Mutating a minibinder against a RelE family toxin

The target is a RelE family toxin from Chitinophagaceae.

Target sequence: MSYQVVFQSEAVIDTQTAFEWYEQQRSGLGYELIEEIEEALERLSRHPQHYSAPNQKYRKLRIKRFPYLIIFEIEDLKVIVIAVRRISQEPIH

Starting binder: MSEAEAEALAFIEGAERFVARYIEYVEEHTPDPEERREDIEVLREAGREIREALEELTPENPERQFRKVIKLFADVLVRFQELRRERRERRR

Co-folded model of the target and the binder:
């Protein structure tokens, strides 16, 4: 039994943007990112409730090896991927 | 051409390059021949549909073609997630 994974347009654009950035750093590295994203989506399709939601709506999953989060929500038997965002730490102003 | 048409063209051409290079990547990095064939079949189908979206691009439909290719990209990601799940279940 599994959840259907669905992407919002923003998450697709996020993924392509991240992919292109890593391909500019080294040929092939962007595809390693895509592979880790696909492994993360497989985990989400089986046990999306494993990942807590601080505000009870959006959940976050850290992608292995790369500083990115998959931001998603659960609706019935769907995992809706809202965004794919880089983890960053910025100084406070 | 219009700004909207130019943006759609750039995105669709980028998606076409993504698929073509991904096929090369799979050929070099997927040692299991059944998994390699399955991945390449997904990518070739997507590449064919992206090519069709590019060929159908006109000054009147850039937003439609952009959304079509967005969906095709998403479908690839979802299909690969499904394939990875199926492969894990076969290994049990």
């Amino acid at each position: 039994m599994s959840y259907q994974v669905v992407f919002q347009s923003e998450a697709v654009i996020d993924t392509q943007t991240a992919f292109e950035w890593y391909e500019q750093q080294r040929s092939g590295l962007g595809y390693e990112l895509i592979e880790e994203i696909e492994e993360a989506l497989e985990r989400l399709s089986r046990h999306p409730q494993h990942y807590s939601a601080p505000n009870q709506k959006y959940r976050k999953l850290r992608i292995k090896r790369f500083p990115y989060l998959i931001i998603f929500e659960i609706e019935d038997l769907k995992v809706i991927v809202i965004a794919v965002r880089r983890i960053s730490q910025e100084p406070i102003h | 051409m219009s700004e909207a048409e130019a943006e759609a063209l750039a995105f669709i051409e980028g998606a076409e390059r993504f698929v073509a290079r991904y096929i090369e990547y799979v050929e070099e990095h997927t040692p299991d021949p059944e998994e390699r064939r399955e991945d390449i079949e997904v990518l070739r189908e997507a590449g064919r549909e992206i090519r069709e979206a590019l060929e159908e691009l006109t000054p009147e439909n850039p937003e439609r073609q952009f959304r079509k290719v967005i969906k095709l990209f998403a479908d690839v990601l979802v299909r690969f997630q499904e394939l990875r799940r199926e492969r894990r279940e076969r290994r049990r």

Every structure and outcome here is a computational prediction, not a measurement.

Q: Is mutating binder Phe18 to Val likely to strengthen binding?

A: No, it probably weakens it greatly. Phe18, in the binder's first helix, rests against target Phe19, Tyr31 and Ile34. With valine, no reliable complex emerges. The shorter side chain presumably cannot fill this hydrophobic patch.

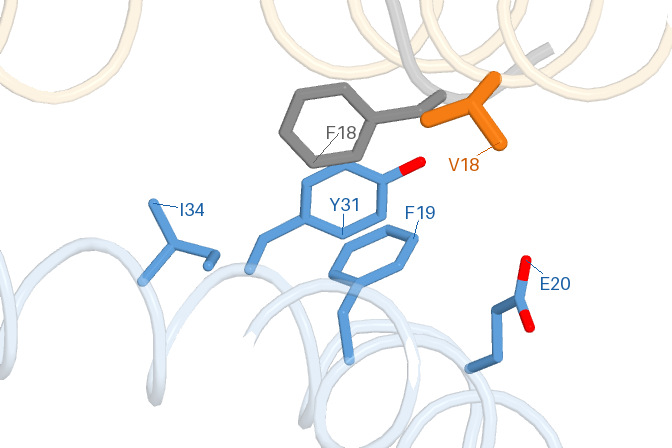
Phe18 to Val beside target Phe19, Glu20, Tyr31 and Ile34, with the old side chain gray, the new one orange and target residues blue. These views use one predicted model apiece and draw its polar contacts as dashes; the text counts only contacts that most of the models share.

Q: Is predicted binding lower or higher after binder Leu77 to Val?

A: Much lower. Leu77, in the third helix, touches target Phe7 and Glu38, and the variant has no dependable placement. Valine is also greasy, but it is shorter and branches near the backbone, so shape seems to matter.

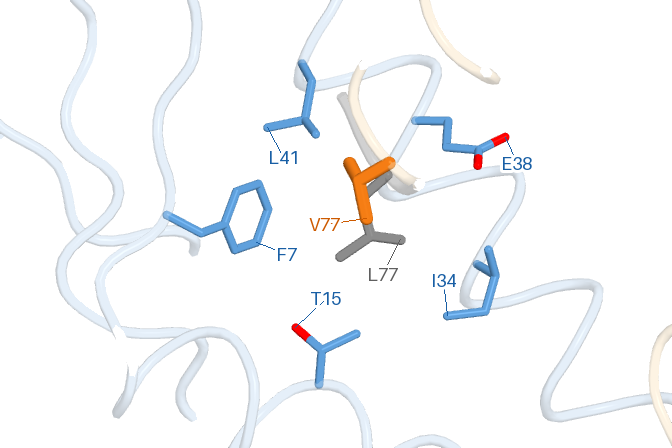
Leu77 to Val, with target Phe7, Thr15, Ile34, Glu38 and Leu41.

Q: A quick check on binder Phe18 to Gln: predicted gain, loss or wash?

A: A large loss. The ring's fit against target Phe19, Tyr31 and Ile34 again gives way to an uncertain complex. Glutamine is longer than valine but polar, which suggests this site needs both bulk and hydrophobicity.

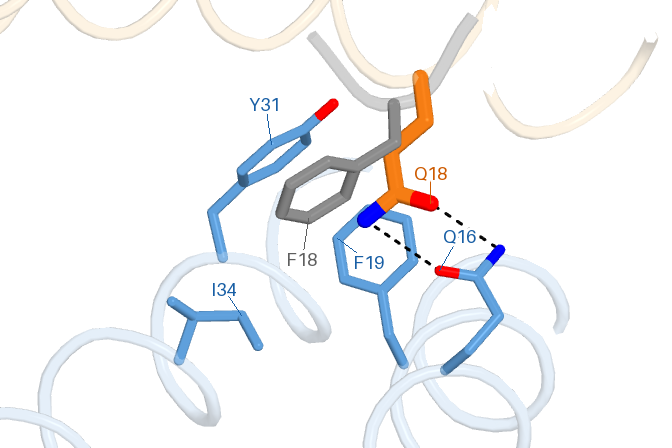
Phe18 to Gln, with target Gln16, Phe19, Tyr31 and Ile34.

Q: Imagine a variant differing from the incumbent, the best design so far, only by Phe73 to Trp. How would its predicted affinity compare?

A: It would be lower. In the third helix, tryptophan keeps phenylalanine's contacts with target Val12 and Gln16, adds Thr15 and hydrogen-bonds to Gln16. Elsewhere, binder Tyr22 gains a hydrogen bond to target Glu38, while binder Phe18 loses a backbone one to target Tyr31. The bigger ring may shift the helices, but the contacts do not clearly explain the decline.

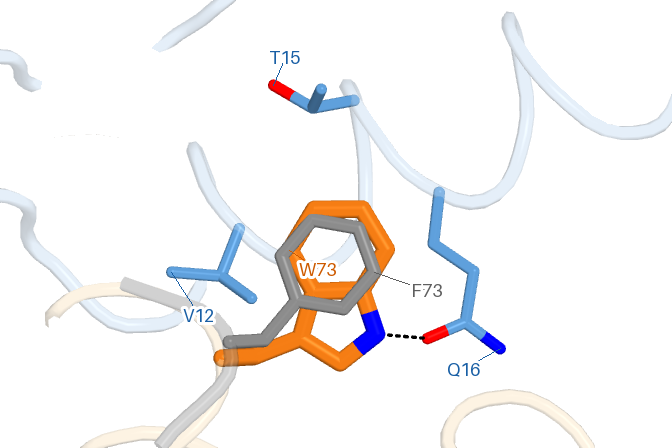
Phe73 to Trp, with target Val12, Thr15 and Gln16.

Q: Would you keep or drop the binder variant Phe11 to Glu?

A: Drop it; predicted binding suffers. Phe11, in the first helix, leans on target Gln16, whereas glutamate finds no lasting partner. Binder Ile70 also loses target Ile13, and the hydrogen bonds of binder Tyr22 and Phe18 change as in the previous variant. A negative charge is probably a poor substitute for a ring beside this acidic target surface.

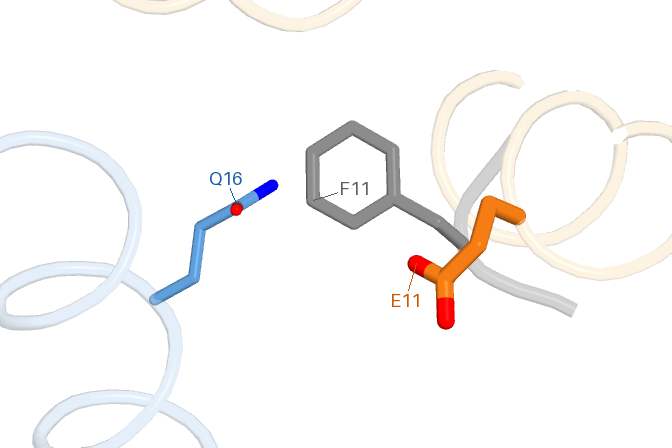
Phe11 to Glu, with target Gln16.

Q: Is binder Leu77 to Tyr likely to strengthen binding?

A: No, it probably weakens it severely. Leucine sits against target Phe7 and Glu38, but tyrosine yields no trustworthy arrangement. With a smaller and a larger residue both faring badly, the space appears closely matched to leucine.

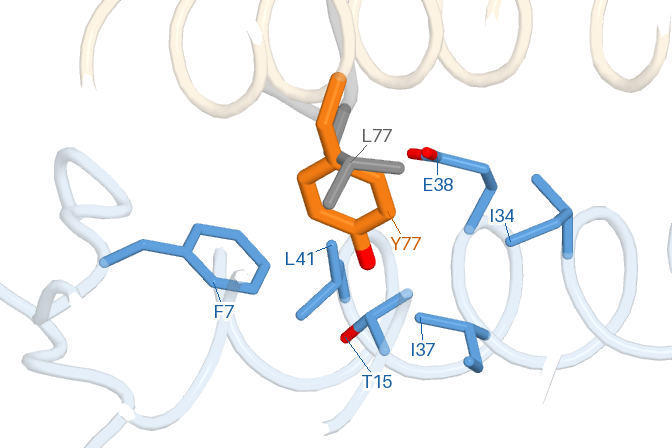
Leu77 to Tyr laid onto the earlier design's pose, with target Phe7, Thr15, Ile34, Ile37, Glu38 and Leu41.

Q: Is modelled binding lower or higher after binder Tyr22 to Phe?

A: Neither; it is essentially the same. This first-helix ring still lies against target Tyr31 and Ile34, although binder positions 22 and 18 both lose backbone hydrogen bonds to Tyr31. The ring seems to matter more than its hydroxyl. The incumbent keeps tyrosine.

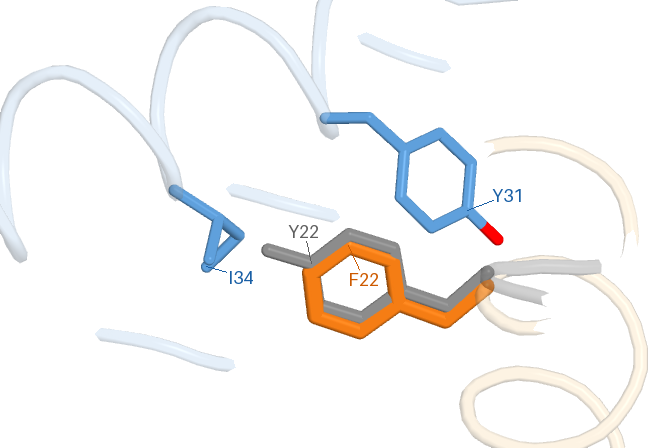
Tyr22 to Phe, with target Tyr31 and Ile34.

Q: Binder Gln81 to Trp: is the forecast a gain, a loss or a wash?

A: A loss. Gln81, in the third helix, touches target Leu41 and Glu42 and hydrogen-bonds to Glu38 and Ser45. Tryptophan trades those bonds for one to Glu42, while touching Val5, Leu41 and Ser45. Binder Leu77 gains target Ile34, but binder Val78 loses target Val5, and binder Phe80 and Arg84 lose target Glu38. The bulky ring probably crowds out its neighbours.

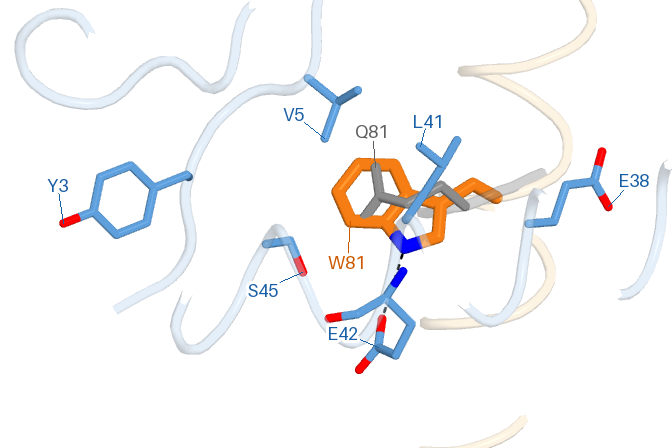
Gln81 to Trp, with target Tyr3, Val5, Glu38, Leu41, Glu42 and Ser45.

Q: Suppose the incumbent changes only by Arg84 to Met. How would its computed affinity compare?

A: It would be much higher. Arg84, in the third helix, lies along target Glu38 and Glu39 and forms a salt bridge with Glu39. Methionine touches both and reaches Glu42, while its own bridge and that of binder Arg88 to Glu39 disappear. Exposed salt bridges often contribute little, and methionine may cover the glutamates' carbon stems better. This variant becomes the incumbent.

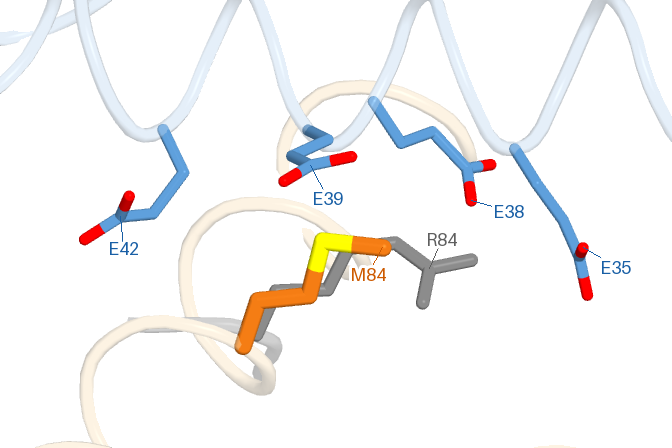
Arg84 to Met, with target Glu35, Glu38, Glu39 and Glu42.

Q: Would you keep or drop binder Val78 to Ala?

A: Drop it; predicted binding suffers badly. Val78, in the third helix, meets Val5 and Phe7 on a target strand. With alanine the complex cannot be placed with confidence, perhaps because a lone methyl group leaves a hydrophobic gap.

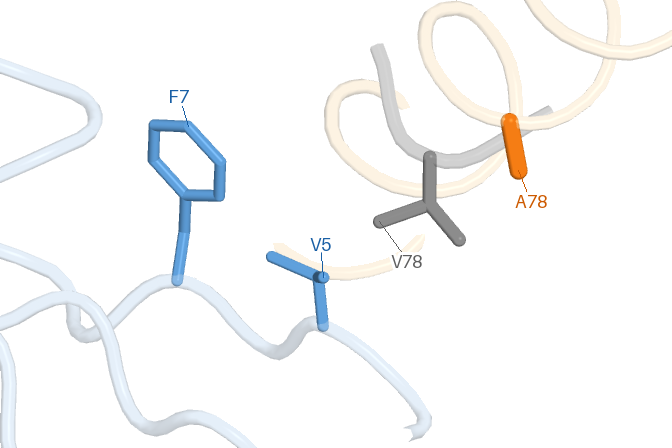
Val78 to Ala, with target Val5 and Phe7.

Q: Is binder Tyr25 to Trp likely to strengthen binding?

A: Yes, likely. Tyr25, in the first helix, touches target Tyr31 and Glu35 and hydrogen-bonds to Glu35. Tryptophan preserves all of this and extends to Gly28 and Glu32. The broader ring apparently covers more surface while still offering a hydrogen-bond donor. Trp25 joins Met84 in the incumbent.

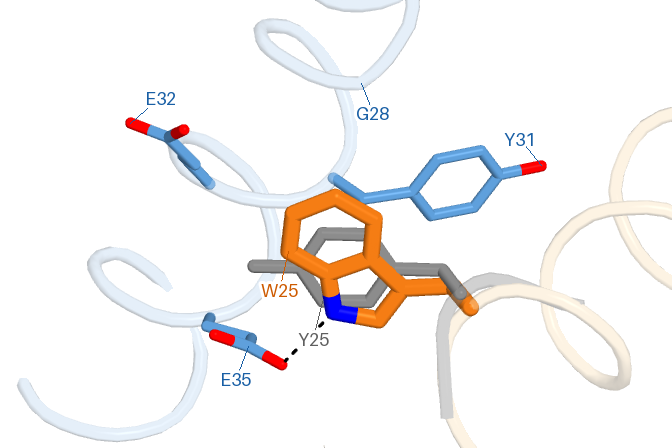
Tyr25 to Trp, with target Gly28, Tyr31, Glu32 and Glu35.

Q: Is predicted binding lower or higher after binder Arg21 to Gly?

A: Higher. In the incumbent's first helix, Arg21 forms a salt bridge with target Glu23, hydrogen-bonds to Ser27 and rests on Tyr31. Glycine only grazes Tyr31. Losing these contacts does not explain the gain, though removing a long side chain might give the nearby rings room. Gly21 is carried forward.

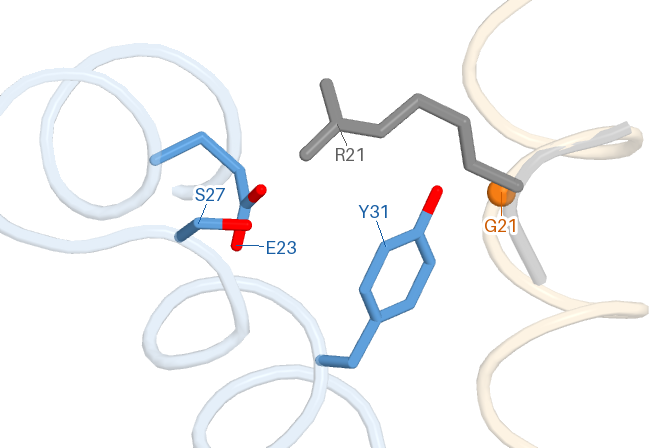
Arg21 to Gly, with target Glu23, Ser27 and Tyr31.

Q: A quick check on binder Arg85 to Ser: computed gain, loss or wash?

A: A wash. Late in the third helix, Arg85 touches target Ser2 and Glu42, whereas serine simply hydrogen-bonds to Glu42. Binder Arg88 gives up its salt bridge with Glu42 and settles against target Arg46. These polar contacts look interchangeable, and the incumbent stands.

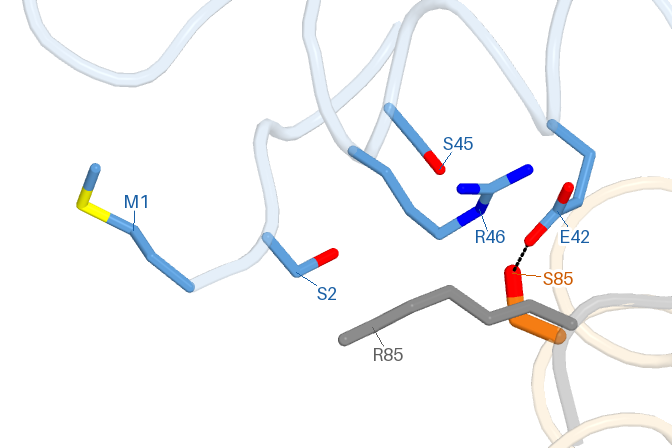
Arg85 to Ser, with target Met1, Ser2, Glu42, Ser45 and Arg46.

Q: Picture the incumbent with only Arg85 to Asp. How would its expected affinity compare?

A: It would be roughly unchanged. Aspartate gives up the contacts with target Ser2 and Glu42 and puts a negative charge near Glu42. Tolerance of even this reversal suggests a peripheral position where water screens the charges. Arg85 stays.

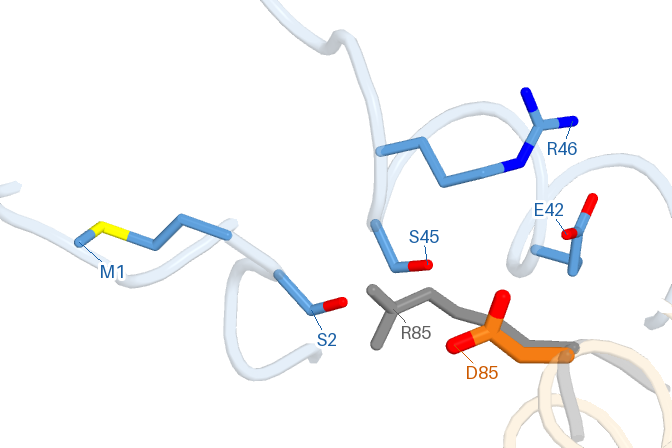
Arg85 to Asp, with target Met1, Ser2, Glu42, Ser45 and Arg46.

Q: Would you keep or drop binder Arg88 to Phe?

A: Either way; predicted binding hardly shifts. Near the end of the third helix, Arg88 pairs with target Glu42 but also sits close to the like-charged Arg46. Phenylalanine makes no stable contact, so the lost attraction and repulsion may cancel. The incumbent retains arginine.

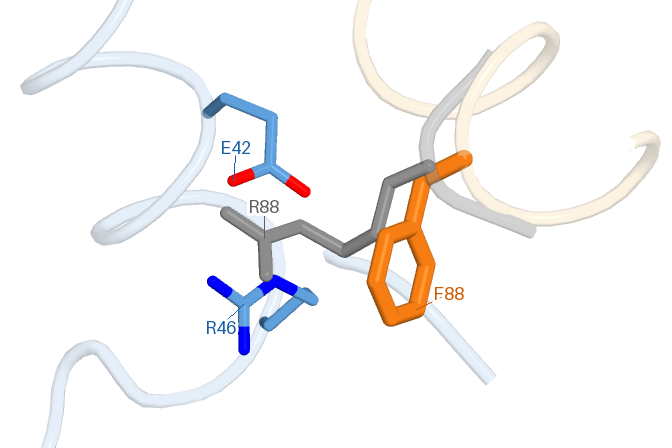
Arg88 to Phe, with target Glu42 and Arg46.

Q: Is binder Phe66 to Thr likely to strengthen binding?

A: No, it is probably neutral. Phe66, early in the third helix, touches target Ile13, and threonine has no persistent partner. Binder Phe11 picks up Ile13, which may compensate. The mutation is not adopted.

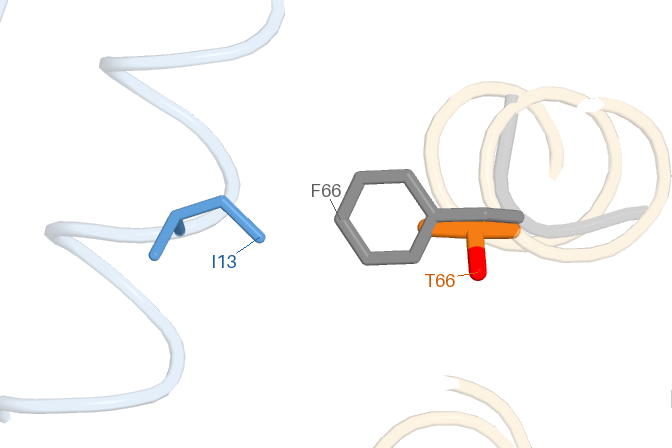
Phe66 to Thr, with target Ile13.

Q: Is modelled binding lower or higher after binder Val78 to Ser?

A: Lower. Serine replaces the packing against target Val5 and Phe7 with a hydrogen bond to the Val5 backbone, and binder Leu77 loses target Ile34. As with alanine, a smaller side chain seems to leave this hydrophobic spot underfilled. Val78 stays.

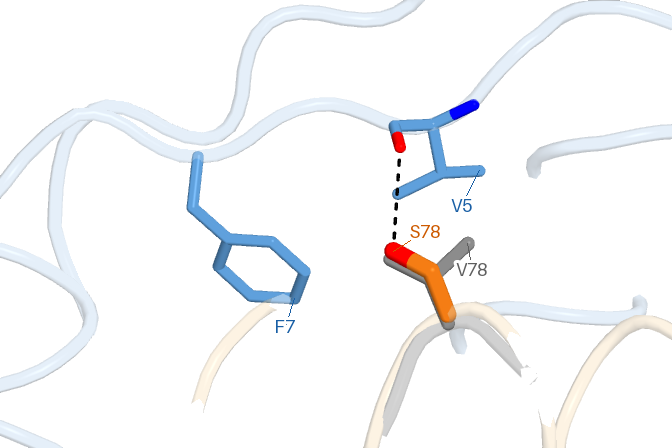
Val78 to Ser, with target Val5 and Phe7.

The best design carries Arg84 to Met, Tyr25 to Trp and Arg21 to Gly. It has a confidently modelled interface and is predicted to bind far better than the start.

Final binder: MSEAEAEALAFIEGAERFVAGYIEWVEEHTPDPEERREDIEVLREAGREIREALEELTPENPERQFRKVIKLFADVLVRFQELMRERRERRR

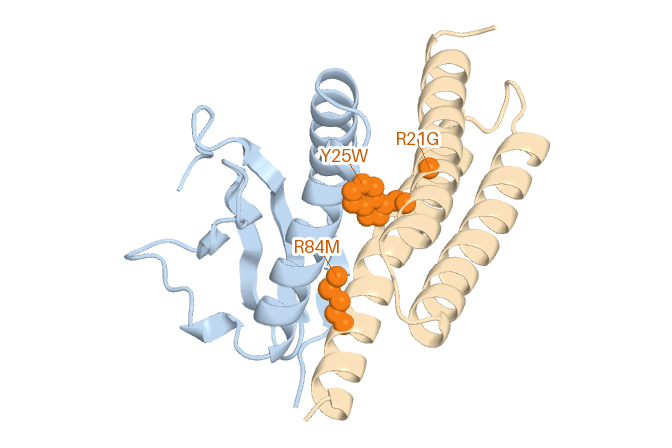
The final complex, with the target pale blue, the binder pale orange and side chains that differ from the start as orange spheres.

The predictions favor a closely fitted hydrophobic core. On the binder's first helix, that means Phe18 against target Phe19, Tyr31 and Ile34, Phe11 against target Gln16, tyrosine or phenylalanine at 22, and tryptophan at 25 spanning target Gly28 to Glu35. Glycine is preferred to arginine at 21. On the third helix, they favor Leu77 and Val78 over the target's Phe7 patch, Phe73 against target Val12 and Gln16, polar Gln81 by target Ser45, and uncharged Met84 along target Glu38 and Glu39.

Binder positions 66, 85 and 88 tolerate the mutations tried. The predictions argue against small or polar side chains at 18 and 78, valine or tyrosine at 77, glutamate at 11, and tryptophan at 73 or 81. Although this face of the target is rich in glutamates, fit appears to matter more than matching their charges.